# Shaping a minibinder against a DUF6950 protein

The starting design is a helical minibinder of 81 residues. It rests its second and third helices, and the loop between them, against its target, a DUF6950 domain-containing protein from Brevundimonas.

Starting design: ARREIEAYLERNPEARRRFEEVMEQARRMGIFDPYEPASLRQLGLNILRVIDPGGRLSDEEFELYKRGLVELVAEELRRAA

Target: MNIWDERVRVAQQCAARFIGKPLDFKQYDCVRQARYVMHLRKQSTGLLKGVKWGSEAGAYRAMRKLGFASLIDGVDAAGLLAIPFSMIRPADLVAMPGDDAFGCSIGVYLGDGYVSGYQDGADVGVSIKLAPDFVPLKVWMV

Binder helix 2 lies along target Ile83 to Met87, the loop reaches target Trp4 and Arg89, and helix 3 meets target Trp4, Ser86, Tyr109 and Asp112. All structures and effects on binding here are computed, not measured.

## Trial 1

Q: Binder Ser39, in helix 3, rests against target Trp4. Does S39A compromise recognition of the target?

A: No, predicted recognition improves, making this the current lead. Alanine keeps the contact, and its small, nonpolar side chain probably suits the indole ring better.

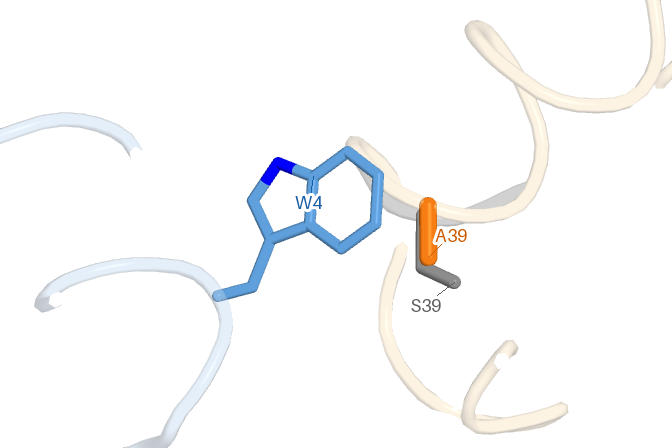
S39A beside target Trp4, with the old side chain gray, the new one orange and the target blue. Only one of the repeated predictions is pictured each time, with dashes for its possible hydrogen bonds; the text follows the consensus of the predictions, so the two can differ.

## Trial 2

Q: Binder Gln25 touches target Pro84 and Met87, while binder Ile31 touches target Arg89 and Met141. True or false: Q25R with I31M would cost some binding.

A: True, the predicted loss is large. Arg25 keeps its partners, but Met31 trades target Met141 for Met87, and binder Met29 loses target Ile83. Either mutation could be responsible.

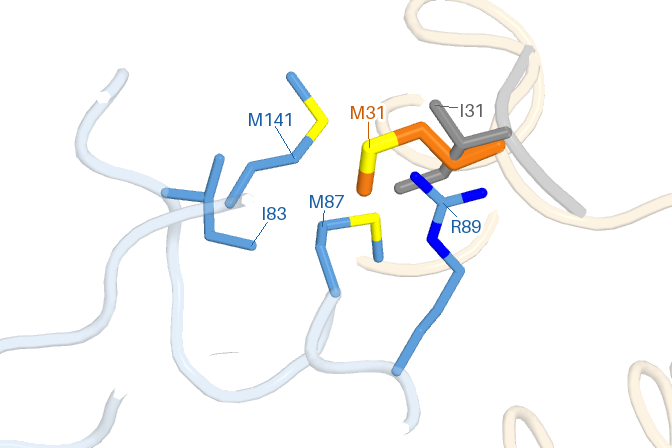
I31M with target Ile83, Met87, Arg89 and Met141.

## Trial 3

Q: Binder Met29, in helix 2, lies against target Ile83 and Met87. Good or bad for binding: M29N?

A: Very bad, as modelled. Asparagine only grazes Met87 and is probably too short and polar to cover this hydrophobic patch.

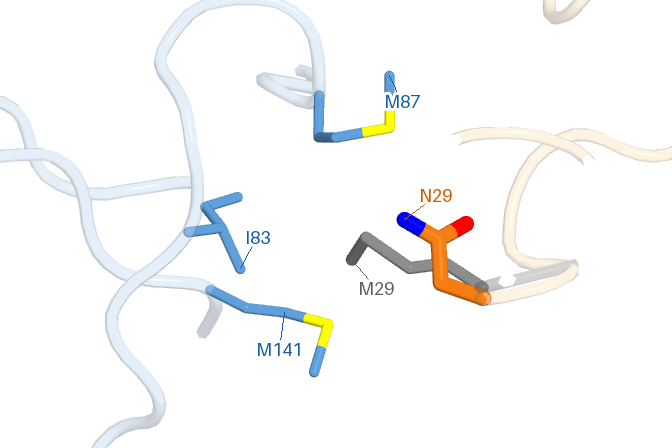
M29N with target Ile83, Met87 and Met141.

## Trial 4

Q: Binder Val50, in helix 3, just brushes target Ser86. Is the V50A variant going to bind worse?

A: No, it is predicted to bind better, and V50A joins the current lead. Alanine makes no lasting target contact, so the contacts leave the gain unexplained.

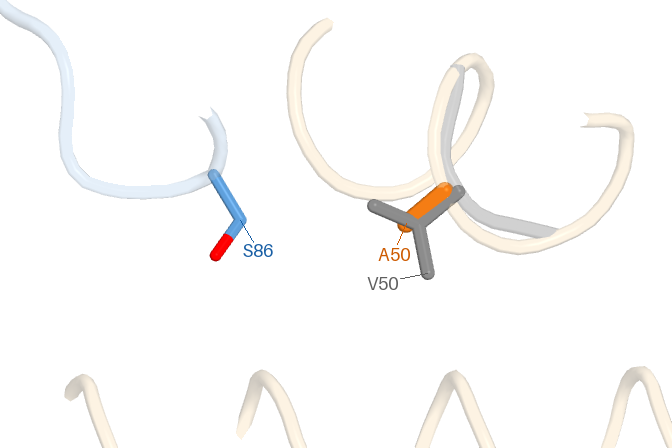
V50A beside target Ser86.

## Trial 5

Q: Glu36, in the binder's loop, hydrogen-bonds to target Asn2 and leans on Trp4. Does the E36D variant show enhanced affinity over the current lead?

A: No, computed affinity is diminished. Aspartate keeps the charge but scarcely reaches either partner, suggesting that glutamate's extra carbon matters.

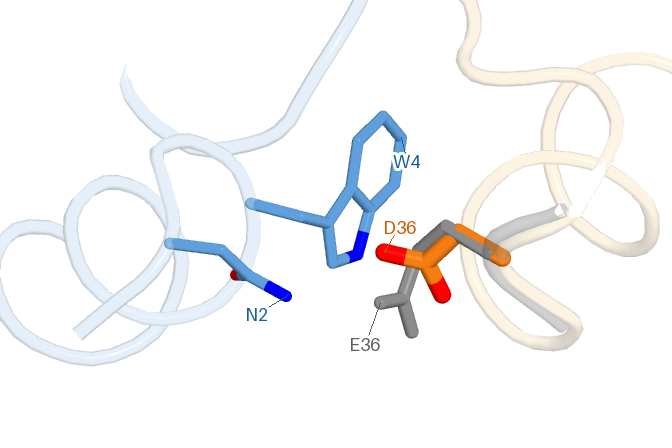
E36D with target Asn2 and Trp4.

## Trial 6

Q: Binder Asn46, in helix 3, hydrogen-bonds to the target backbone at Ser86 and Ile88. If the binder carried N46T, would binding get stronger?

A: No, it is expected to weaken sharply, and no reliable bound arrangement emerges. Threonine lacks the amide that likely bridges those backbone groups.

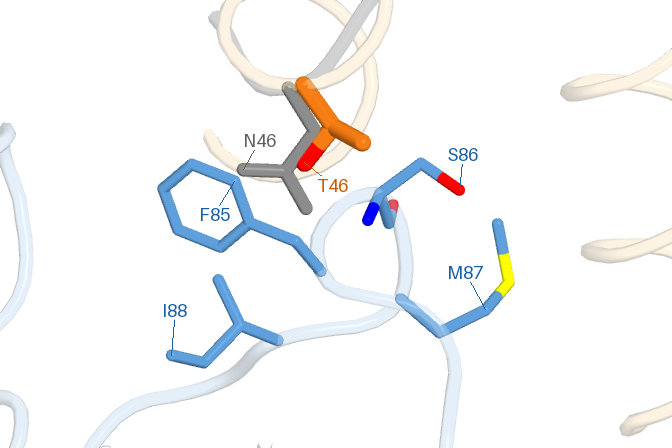
N46T overlaid on the earlier pose, with target Phe85 to Ile88.

## Trial 7

Q: Phe32, in the binder's loop, nestles among target Trp4, Met87 and Arg89. Does F32Y compromise recognition?

A: Yes, predicted recognition suffers greatly. Yet tyrosine keeps those contacts and hydrogen-bonds to the target backbone at Met87 and Ile88, while binder Gln25 gains a bond to target Ser86. The contacts don't explain the loss, though stripping water from the hydroxyl may cost more than its bonds repay.

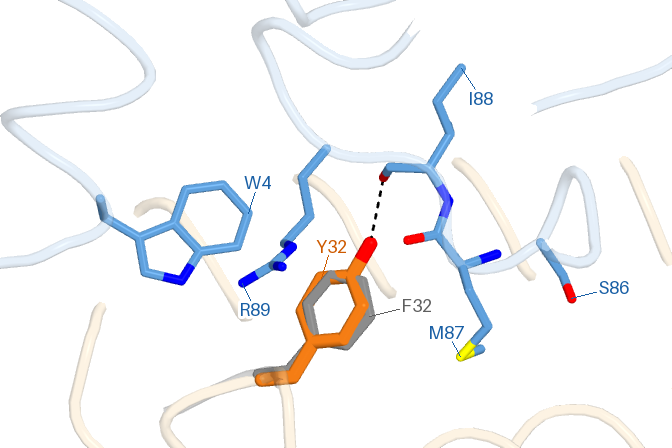
F32Y with target Trp4 and Ser86 to Arg89.

## Trial 8

Q: Binder Phe32 again starts against target Trp4, Met87 and Arg89. True or false: F32L would cost some binding.

A: True, much of the predicted binding is lost, and the binder's placement becomes uncertain. Leucine is hydrophobic too, but probably cannot fill the space of a flat ring.

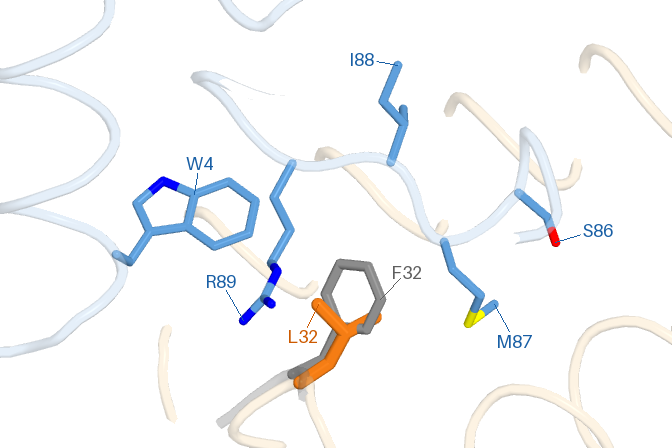
F32L with target Trp4 and Ser86 to Arg89.

## Trial 9

Q: Binder Phe32 contacts target Trp4, Met87 and Arg89, and Gly54, in a later binder loop, skims target Asp133. Good or bad for binding: F32Y with G54M?

A: Very bad, by prediction. Tyr32 forms its backbone bonds again, and Met54 still only skims Asp133. Binder Arg49 loses a bond to target Leu130, and binder Glu36 nears the like-charged target Asp5. Given trial 7, tyrosine alone could account for the drop.

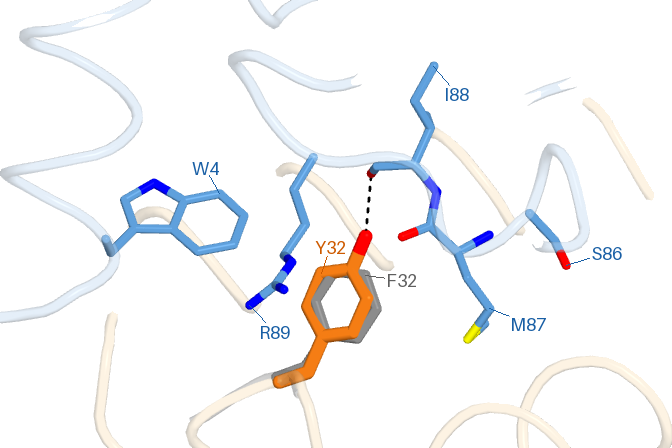
F32Y among target Trp4, Met87, Ile88 and Arg89.

## Trial 10

Q: Binder Asn46 bonds to target Ser86 and Ile88, while binder loop residue Pro53 grazes target Asp133. Is a variant with N46L and P53H going to bind worse?

A: Yes, far worse in the prediction, with no dependable pose. Leucine cannot make the amide's hydrogen bonds, a likely cause, although P53H may contribute.

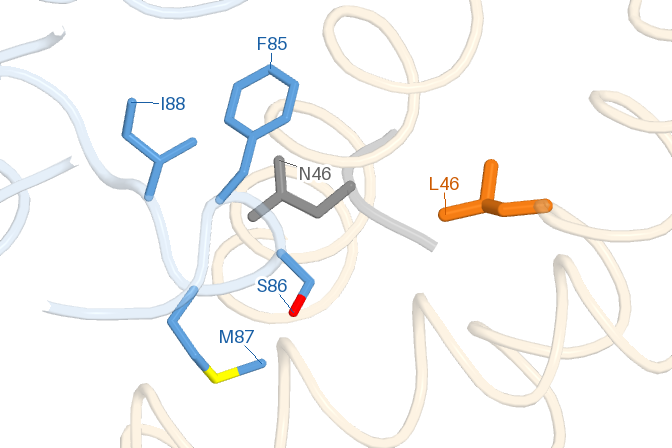
N46L overlaid on the earlier pose, with target Phe85 to Ile88.

## Trial 11

Q: Binder Ala39 sits against target Trp4. Does the A39S variant show enhanced affinity over the current lead?

A: No, modelled affinity is diminished. Serine still touches the ring, but this reversal of trial 1 again suggests that a hydroxyl suits it less well.

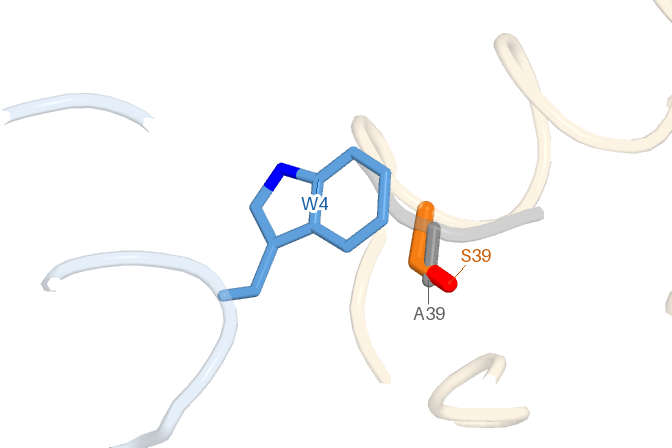
A39S beside target Trp4.

## Trial 12

Q: Binder Val22, in helix 2, touches target Ser86, and binder Glu36 engages target Asn2 and Trp4. With V22Y and E36T, would binding get stronger?

A: No, it is predicted to weaken greatly, leaving the pose unresolved. Tyrosine may crowd Ser86 and threonine may fall short of Asn2, but their effects cannot be separated.

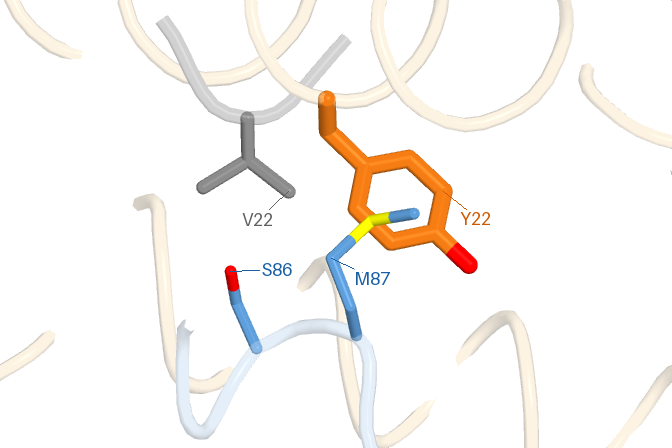
V22Y with target Ser86 and Met87.

## Trial 13

Q: Binder Gln25 touches target Pro84 and Met87. Binder Gln42, in helix 3, lies against target Trp4 and Tyr109, hydrogen-bonding to Tyr109 and the Asp112 backbone. Do Q25T and Q42E compromise recognition?

A: No, predicted recognition improves, and both enter the current lead. Thr25 keeps only Met87, while Glu42 retains its partners and adds target Gly111. Binder Arg49 loses its bonds to the target backbone at Leu130 and Ala131. A closer fit at 42 may help, but neither mutation is tested alone.

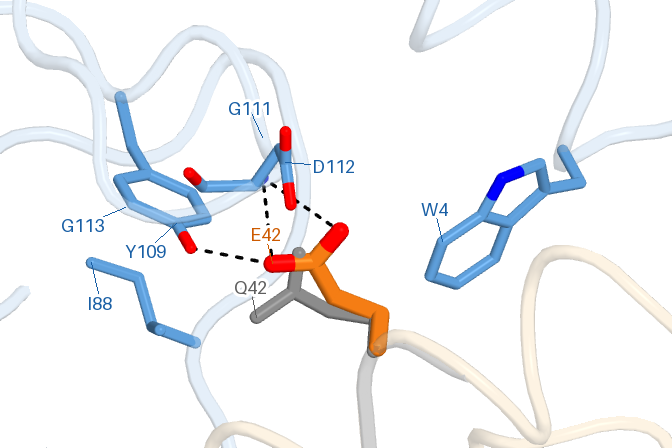
Q42E with target Trp4, Tyr109, Gly111 and Asp112.

## Trial 14

Q: Binder Thr25, in helix 2, rests on target Met87. True or false: T25N would cost some binding.

A: True, the computed loss is large, and no trustworthy pose remains. Asparagine may lack the nonpolar surface that threonine's methyl or glutamine's longer chain offers Met87.

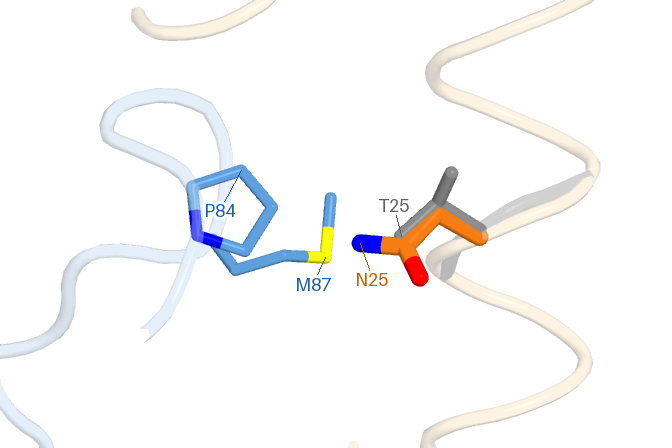
T25N overlaid on the earlier pose, with target Pro84 and Met87.

## Trial 15

Q: Binder Ala39 is one of several residues around target Trp4. Good or bad for binding: A39I?

A: Very bad, as computed. Isoleucine touches Trp4, but binder Phe32 and Glu36 no longer do. Its branched bulk probably displaces them from the ring.

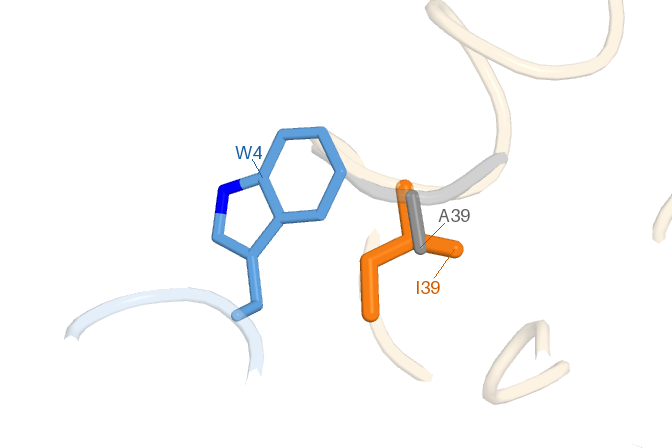
A39I beside target Trp4.

## Trial 16

Q: In the current lead, Phe32 still meets target Trp4, Met87 and Arg89. Is F32Y going to bind worse in this newer background?

A: Yes, predicted binding is worse, though the drop is smaller than in trial 7. The bonds to the target backbone at Met87 and Ile88 return, apparently still not repaying burial of the hydroxyl.

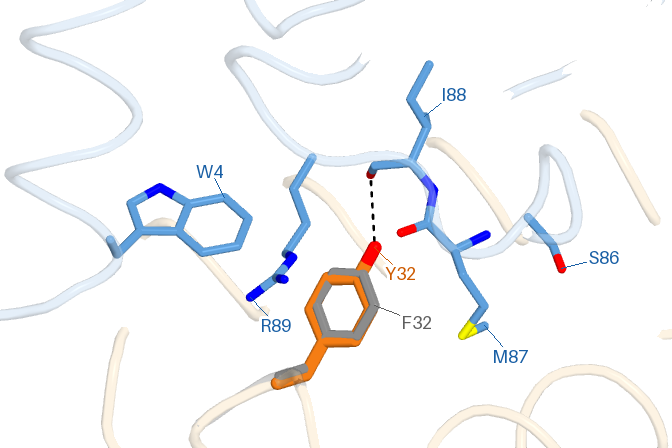
F32Y beside target Trp4 and Ser86 to Arg89.

## Trial 17

Q: Binder Leu45, in helix 3, leans on target Asp112. Does the L45W variant show enhanced affinity over the current lead?

A: No, expected affinity is diminished. Tryptophan keeps the contact, but binder Glu42 now lies close to Asp112. The larger ring may nudge these negative charges together.

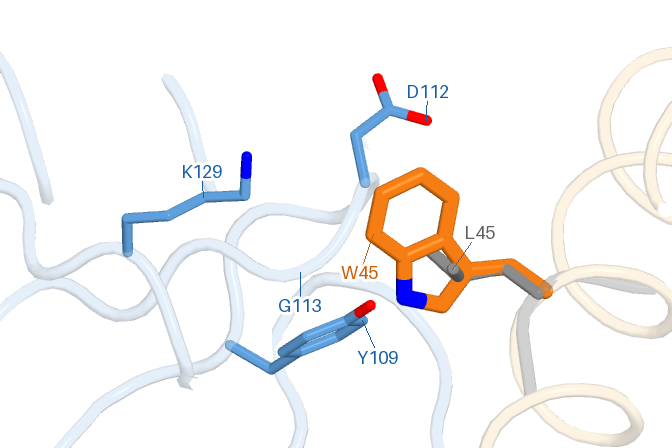
L45W with target Tyr109, Asp112, Gly113 and Lys129.

## Trial 18

Q: Binder Glu36 hydrogen-bonds to target Asn2, and binder Glu42 to target Tyr109 and Asp112. If the binder carried E36S and E42Y, would binding get stronger?

A: No, modelled binding weakens drastically, and the binder cannot be placed reliably. Serine may be too short and tyrosine too bulky to preserve those bonds, but neither is isolated.

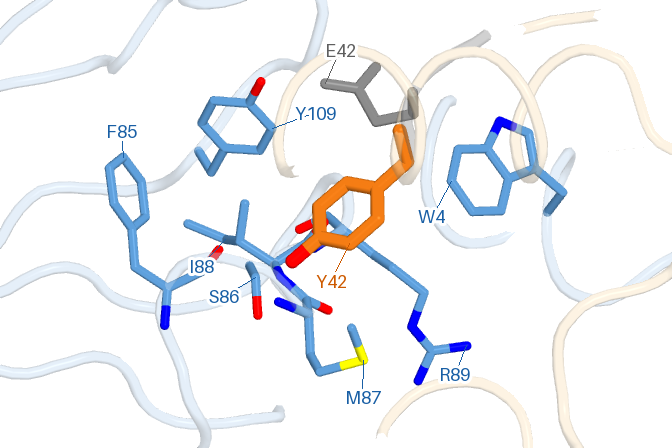
E42Y overlaid on the earlier pose, with target Trp4, Phe85 to Arg89 and Tyr109.

## Trial 19

Q: Binder Ala39 touches target Trp4, and binder Asn46 bonds to target Ser86 and Ile88. Do A39P and N46H compromise recognition?

A: Yes, predicted recognition is severely compromised, with no convincing pose. Proline may disturb helix 3, and histidine may fit the backbone bonds poorly. Either could be the cause.

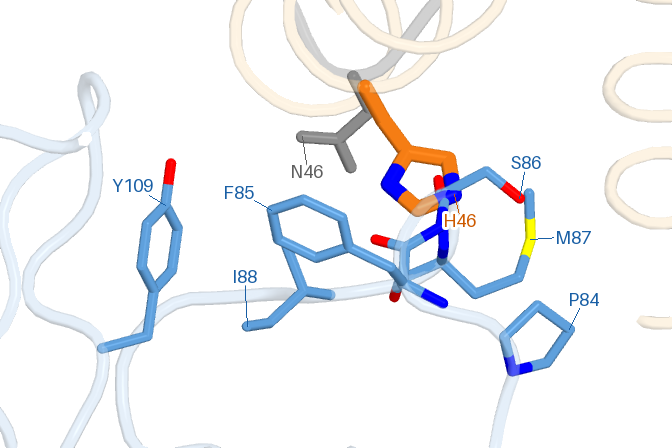
N46H overlaid on the earlier pose, with target Pro84 to Ile88 and Tyr109.

## The final design and what the target wants

The best design comes from trial 13 and carries Q25T, S39A, Q42E and V50A. It is predicted to bind far better than the start, with a confidently modelled interface.

Final design: ARREIEAYLERNPEARRRFEEVMETARRMGIFDPYEPAALRELGLNILRAIDPGGRLSDEEFELYKRGLVELVAEELRRAA

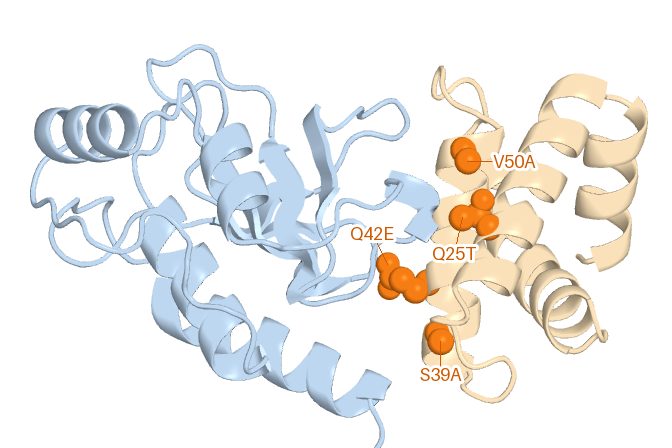
The final complex, with the target pale blue, the binder pale orange and side chains that differ from the start as orange spheres.

Around target Trp4, the predictions favor a binder with phenylalanine at 32, a small nonpolar alanine at 39, and a glutamate at 36 long enough to reach target Asn2. Over target Ile83 and Met87, they favor the binder's long, hydrophobic Met29.

The favored polar contacts run from binder Asn46 to the target backbone at Ser86 and Ile88, and from binder position 42 to target Tyr109 and Asp112. Glu42 and Thr25 improve the binder's prediction as a pair. Leucine is preferred to tryptophan at 45, and alanine to valine at 50.

The predictions disfavor tyrosine or leucine at binder position 32, a hydroxyl or extra bulk at 39, asparagine at 25 or 29, a shorter side chain at 36, and every tested variant lacking Asn46. On this surface, a close fit appears to count for more than added bulk or extra hydrogen bonds.